# Side-chain changes in a minibinder for NADH-quinone oxidoreductase subunit E

The target was NADH-quinone oxidoreductase subunit E from Phyllobacteriaceae.

Target sequence: MSDVAAPVVETKPTTDRAQKPAAEPTTIAPEDFRKPSAIAKPAEADDLKLISGVGPRIEGVLHSLGIYTFAQIAEWQAPEIAWVDDYLNFRGRVARDNWIAQAGALADGGLEEYQRRFGKSPR

Starting minibinder: QREREEERRREERRRAFLRMFQRMYREYRRELRRLGRGGEELRRFLMIYTVERRDGYIVLFTDRRRRRIYYITLDREGLREFERELREFLRRLQ

Folding the sequences together gives this model.
């Protein structure tokens, strides 16, 4: 079986059509840190303390920032993670304590999903 | 076709990110040695973390002296390769 009649695809560099710049790592400075989007307090806020590393005091601070749900935390990108770490003087703790993945599991399927991913119950 | 080119670009970004970390790591290590300080103090200036998300992974490293954060988004395969290469780099510096 021979190659198809349009082997042109293999001889043409496909990168010429992409408007994507050359791959470079992203750098953010403190002025580029981004405060997470806030929401009004929902009727049924999530129990953020189910995230290992989030206690009652930290939950209170998150509430004061308008953070009430696992879905909110699960959406944080590097600029938001940096902002929250800086605000709480955590020095990388949000990433170290794996807040994003825990919040994602809880948002996706509650305690059952959390146990499936982490092999234990948060309580 | 197009997916192959995107995979190549992701690999290129991953390698560039690793090289940047390696360069900064060596720079700090050299400076600390010139000042007579141990390599363990390096961790107070340059730390690396992995953040798992629904749509992949973020690898972050923080440069506390320059007050900069560098990051890259990787899929699972890219993260495995990054971690393997990072472990090899650190092992060779012992």
């Amino acid at each position: 079986m021979s190659d198809v009649a349009a082997p042109v695809v293999e001889t043409k560099p496909t990168t010429d059509r992409a408007q994507k710049p050359a791959a470079e790592p992203t750098t953010i400075a403190p002025e580029d840190f981004r405060k997470p989007s806030a929401i009004a307090k929902p009727a049924e806020a999530d129990d953020l303390k189910l995230i290992s590393g989030v206690g009652p005091r930290i939950e209170g601070v998150l509430h004061s920032l308008g953070i009430y749900t696992f879905a909110q935390i699960a959406e944080w990108q590097a600029p938001e993670i940096a902002w929250v770490d800086d605000y709480l003087n955590f020095r990388g703790r949000v990433a170290r304590d794996n807040w994003i993945a825990q919040a994602g599991a809880l948002a996706d399927g509650g305690l059952e999903e959390y146990q499936r991913r982490f092999g234990k119950s948060p309580r | 076709q197009r997916e192959r080119e995107e995979e190549r670009r992701r690999e290129e970004r991953r390698r560039a990110f690793l090289r940047m970390f390696q360069r900064m790591y060596r720079e700090y290590r050299r400076e600390l040695r010139r000042l007579g300080r141990g390599g363990e103090e390096l961790r107070r200036f340059l730390m690396i973390y992995t953040v798992e998300r629904r749509d992949g992974y973020i690898v972050l490293f923080t440069d506390r002296r320059r007050r900069r954060i560098y990051y890259i988004t990787l899929d699972r395969e890219g993260l495995r390769e990054f971690e393997r290469e990072l472990r090899e780099f650190l092992r060779r510096l012992q």

All structures and binding changes described here were predicted by a computational model, not measured.

## 1. Y71Q

Y71Q, in the binder's third strand, was expected to give a much weaker binder than the starting design, and was dropped. Y71 had paired its backbone with target T26 while resting against T26 and A78. With glutamine, the model found no reliable placement for the binder. Glutamine can form the same backbone bond, so the aromatic ring probably helped hold the strands together.

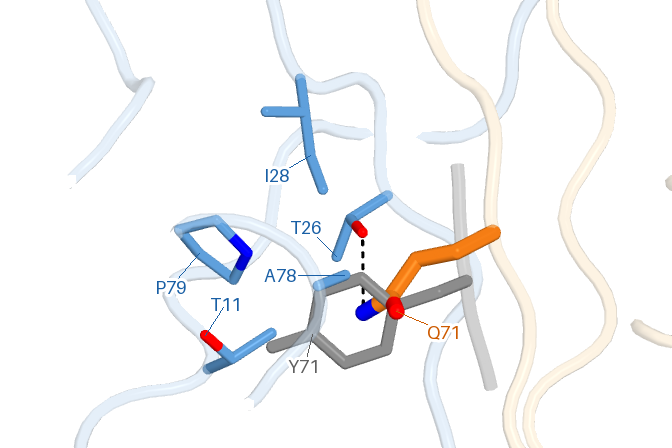
Binder change Y71Q near target T26, I28 and A78, with the old side chain gray, the new one orange and target residues blue. Only one of the repeated predictions is pictured each time, with dashes for its possible hydrogen bonds; the text counts only contacts that most of the models share.

## 2. E52W

The first-strand mutant E52W performed about as well in silico as the starting design, which was retained. E52 had touched target A101. Tryptophan reached N98 and F118 as well, and formed a backbone hydrogen bond with A101, but the binder shifted position. The broader contact brought no net benefit.

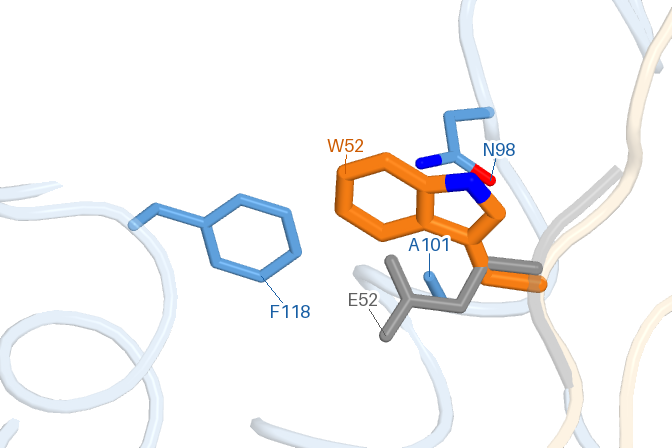
Binder change E52W with target N98, A101 and F118.

## 3. R13A

R13A, in the first helix, made the binder far more likely to bind, by the model, and this mutant became the working design. Arginine had lain against target A23, whereas alanine only grazed A23 and P25. Elsewhere, binder I72 gained contact with P25, and binder R53 lost its hydrogen bond to target A74. Removing a long, charged side chain may have let this mostly nonpolar stretch of target loop settle against the binder.

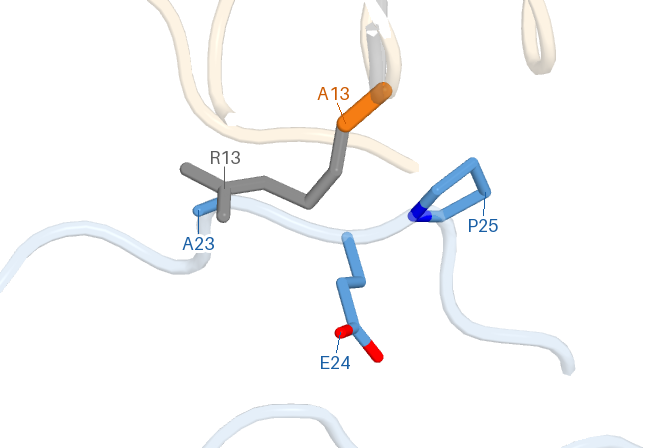
Binder change R13A near target A23, E24 and P25, with the old binder laid onto the new pose.

## 4. G56Y

The loop mutant G56Y badly underperformed the working design in silico and was discarded. Glycine had made no lasting contact, and tyrosine added a hydrogen bond to target Q77. Other contacts rearranged: binder T62 and R64 engaged target F90, and binder R53 traded target E75 for A74, while binder I58 lost Q77 and I69 lost I28. In this sequence, the disturbance may have outweighed the new bond.

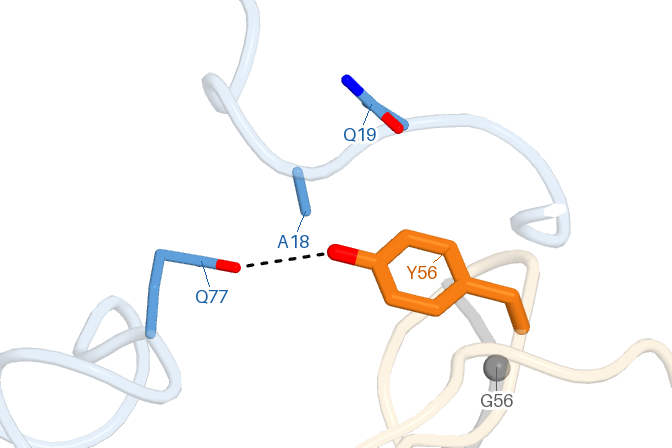
Binder change G56Y with target A18, Q19 and Q77.

## 5. G56D

Aspartate at the same position, G56D, left predicted binding essentially unchanged and was not kept. Like glycine, it made no persistent contact with the target. Nearby, binder R53 gave up hydrogen bonds to target E75 and W76 and leaned on I100. The loop evidently did not require glycine.

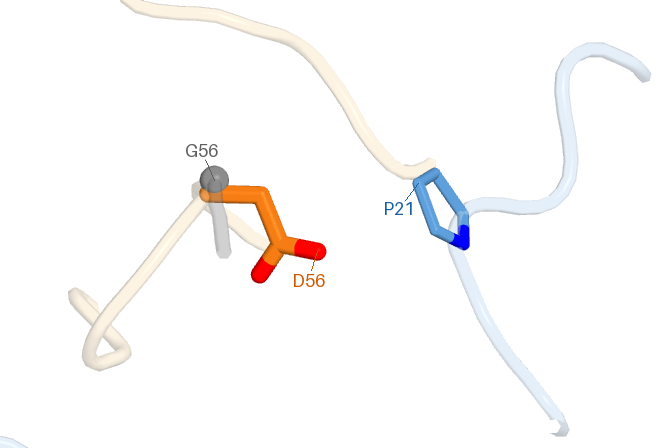
Binder change G56D near target P21.

## 6. R68Y

With R68Y, in the third strand, the model rated binding about as likely as before, so arginine stayed. Tyrosine preserved the contacts with target T27 and A29 and added P30, while binder R67 gained a salt bridge to target D86. Either an arginine's hydrocarbon stem or a ring seemed adequate to cover this surface.

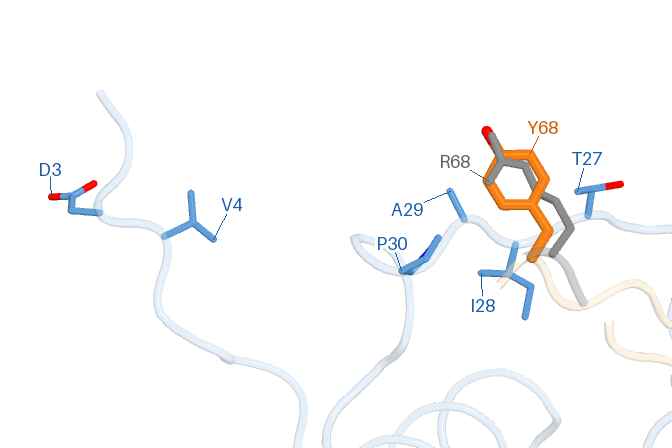
Binder change R68Y with target T27, I28, A29 and P30.

## 7. R67G

A far weaker binder was expected from the neighboring change R67G, which was rejected. R67 had rested against target P30, and with glycine the complex could no longer be modelled with confidence. Glycine both removes the side chain and loosens the backbone, so it may have unsettled the strand that pairs with the target.

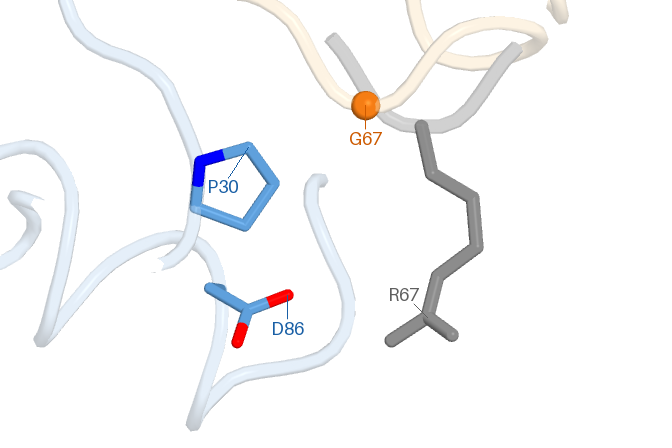
Binder change R67G near target P30 and D86.

## 8. Y70S

Y70S, also in the third strand, outperformed the working design in silico and was carried forward. Tyrosine had simply lain against target T27, whereas serine formed a hydrogen bond with it. Binder M20 gained contact with target P25, and the side chain of binder I69 lost I28. A small polar group plausibly suited the neighboring threonine better than a bulky ring.

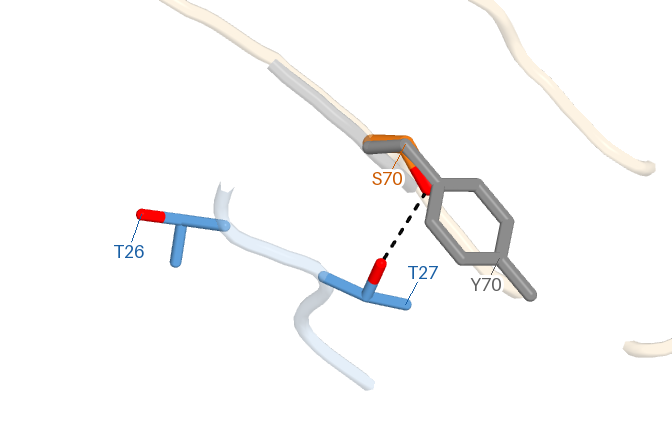
Binder change Y70S with target T26 and T27.

## 9. I69V

Shortening a third-strand side chain with I69V made little difference to predicted binding, and isoleucine remained. Valine kept the backbone hydrogen bond to target I28 and the contact with F33, but no longer reached A82. Both residues are branched, nonpolar and well suited to strands, which may explain the tolerance.

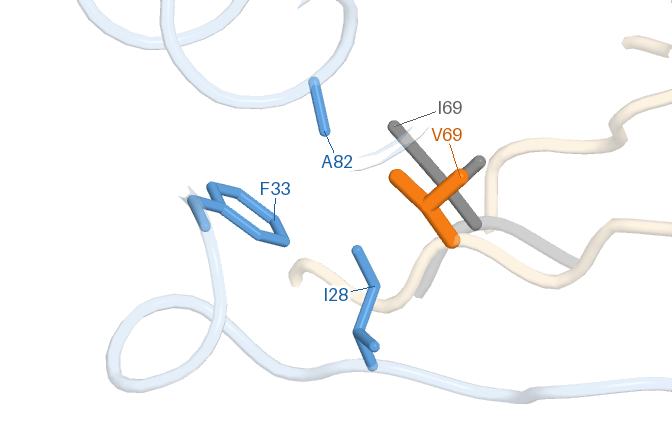
Binder change I69V with target I28, F33 and A82.

## 10. R53K

The loop mutant R53K was on a par with the working design in silico and was not adopted. Lysine reproduced arginine's hydrogen bonds to the backbone of target A74, E75 and W76. Either positive group can donate such bonds to carbonyl oxygens.

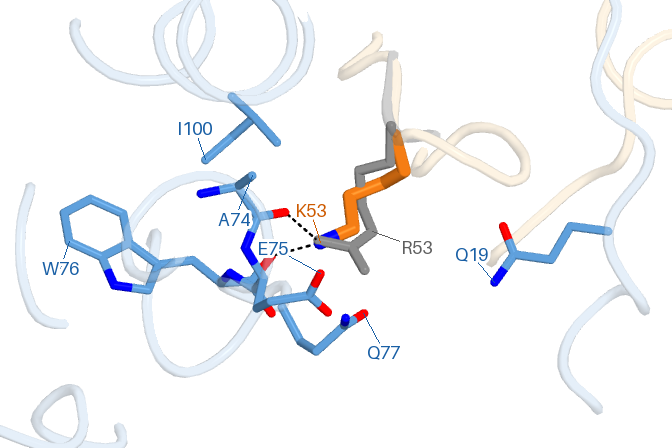
Binder change R53K near target A74, E75 and W76, with the old binder laid onto the new pose.

## 11. Y49F, R53K, G56Y and T62I

Together, Y49F, R53K, G56Y and T62I were expected to make a stronger binder, and all four entered the working design. In the first strand, F49 covered target G92, A95 and R96 as tyrosine had. In the loop, K53 bonded to target A74 and W76 but not E75, and Y56 lay against P21 while hydrogen-bonding to Q77. In the second strand, I62 met target F90, offering it a nonpolar partner where threonine had made no stable contact.

Binder M47 also reached target R91, R64 bonded to the F90 backbone, and R67 formed a salt bridge with D86. Binder I58 lost Q77, and I69 lost F33. No single change could be credited. G56Y had been very costly alone in an earlier design, so its effect apparently depended on the surrounding sequence.

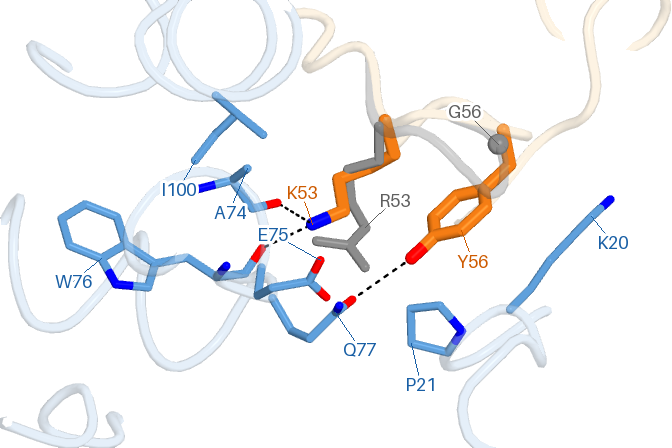
Binder changes R53K and G56Y with target P21, A74, W76 and Q77.

## 12. K53R

Restoring arginine with K53R neither raised nor lowered the modelled likelihood of binding appreciably, and lysine stayed. Arginine kept the bonds to the backbone of target A74 and W76 and added contact with I100. This suggested that lysine had not been needed for the preceding gain.

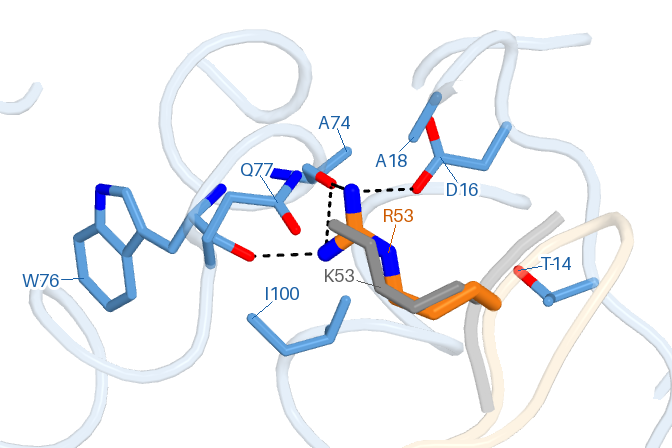
Binder change K53R near target A74, W76 and I100, with the old binder laid onto the new pose.

## 13. F49W, R54K, D63Y and T73Y

The mutant combining F49W, R54K, D63Y and T73Y was less likely to bind, by the model, and was set aside. W49 retained target A95 and R96 but lost G92, and K54 in the loop lacked arginine's salt bridge to target D108. In the second strand, Y63 only brushed target F90, as aspartate had. In the third, Y73 turned a glancing contact into a firmer one with target P21 and bonded to Q77, both already engaged by binder Y56. The cost could not be assigned to one change.

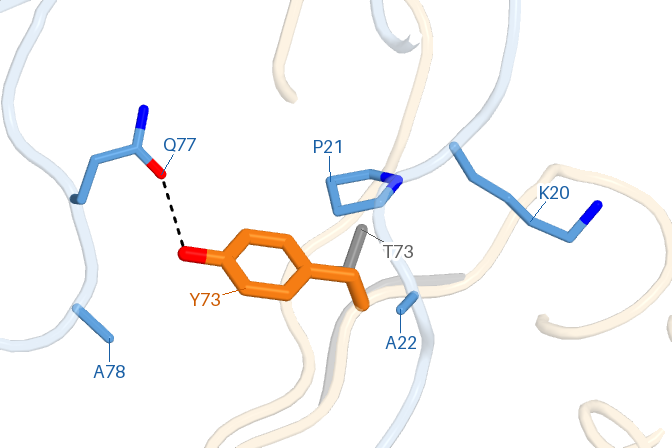
Binder change T73Y with target P21, A22 and Q77.

## 14. R54Y

R54Y was expected to bind about as strongly as the working design, which was left unaltered. Tyrosine lost the salt bridge to target D108 and made no regular contact in its place. That ion pair therefore seemed dispensable, and its loss alone was an unlikely explanation for the previous mutant's decline.

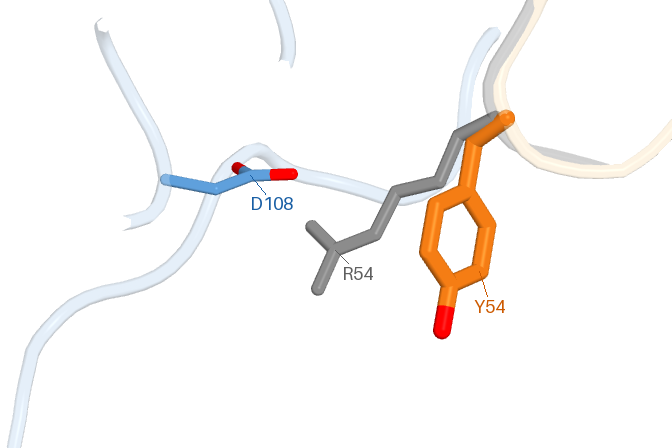
Binder change R54Y near target D108.

## 15. R43E, Y56A, R64F and S70H

Introduced together, R43E, Y56A, R64F and S70H underperformed in silico, and none was kept. E43, in the second helix, scarcely reached target R91. A56 gave up the contacts with target P21 and Q77. In a loop, F64 lay against target R91, removing a close approach of like charges but also arginine's bond to the F90 backbone. H70 preserved the hydrogen bond to target T27.

Binder M47 lost target R91 and I62 lost F90, while K53 traded its bond to W76 for contacts with E75 and Q77, and I69 regained I28. The losses around binder positions 56, 62 and 64 may have been responsible, although none was isolated.

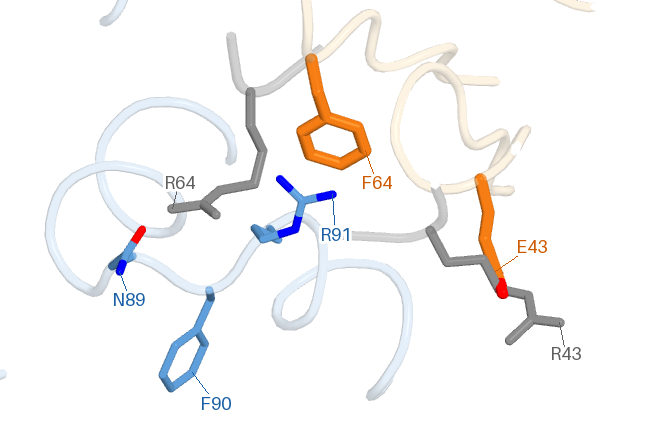
Binder changes R64F and R43E with target N89, F90 and R91.

## 16. A13R, F49Y, K53R and S70Y

Returning four positions to their starting residues, with A13R, F49Y, K53R and S70Y, gave what was expected to be a much weaker binder, and the working design stood. R13 pressed against target A23 and E24, and Y70 touched T27 without serine's hydrogen bond. Y49 matched phenylalanine's contacts, and R53 again added target I100. The earlier single changes pointed to positions 13 and 70 as the likeliest causes.

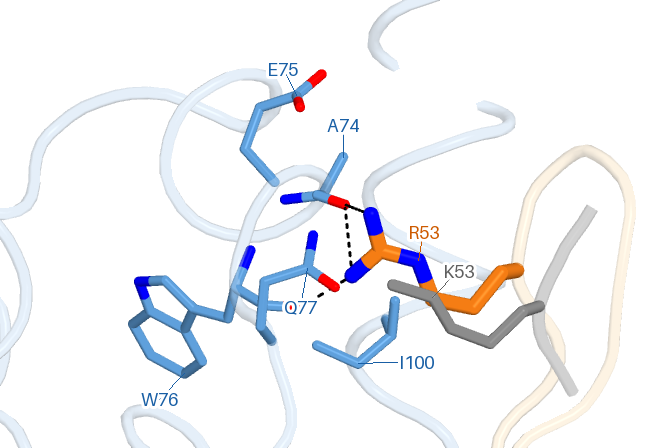
Binder change K53R with target A74, W76 and I100.

## 17. K53T

K53T roughly matched the working design in silico and was not carried forward. Threonine lost the hydrogen bonds to target A74 and W76 and only skimmed I100. Those bonds, though present in many of the models, apparently contributed little.

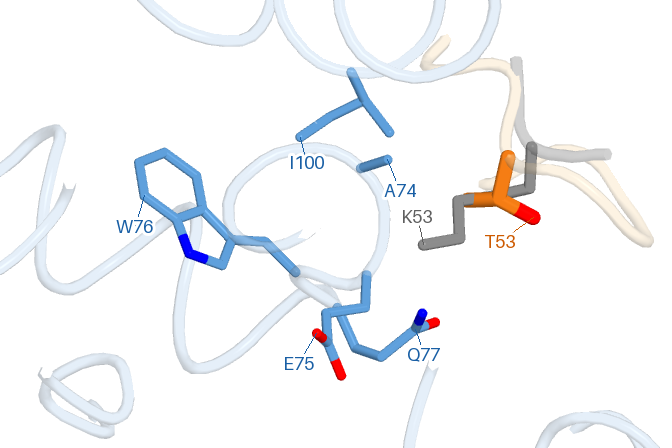
Binder change K53T near target A74, W76 and I100.

## The resulting design

The best design was mutant 11, carrying R13A, Y49F, R53K, G56Y, T62I and Y70S. Its interface was modelled with confidence, and it far outperformed the starting design in silico.

Final sequence: QREREEERRREEARRAFLRMFQRMYREYRRELRRLGRGGEELRRFLMIFTVEKRDYYIVLFIDRRRRRISYITLDREGLREFERELREFLRRLQ

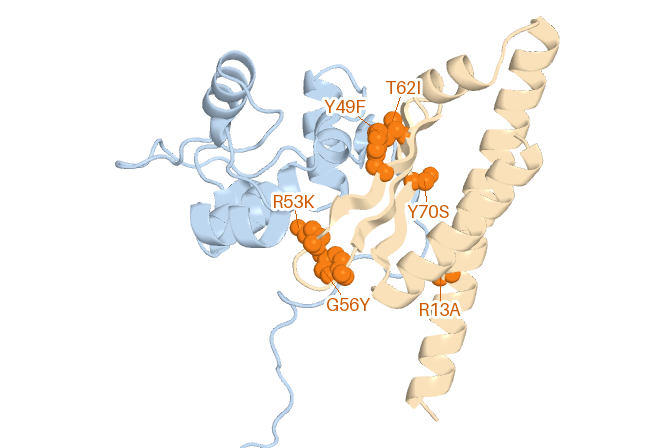
The whole final complex, with the target pale blue, the binder pale orange and side chains that differ from the start as orange spheres.

## What the predictions favored

The predictions favored a binder whose third strand paired with target T26 to I28 through the backbones of I69 and Y71. This strand did best with a ring at 71, a substantial side chain at 67 beside target P30, and small, polar serine at 70. In the first helix, alanine was strongly preferred at 13, near where binder F17, M20 and I72 met target P25.

Binder F49 and V51 supplied nonpolar cover around target A95, I62 met target F90, and Y56 engaged target P21 and Q77. The changes at 49, 56 and 62 were supported only as a group, and V51 was untested. Positions 52, 53, 54, 68 and 69 tolerated the replacements tried singly, so extra contacts there offered little predicted gain.

The choices to avoid were glutamine at 71, glycine at 67, arginine at 13, tyrosine at 70, and tyrosine at 56 without the changes that accompanied it.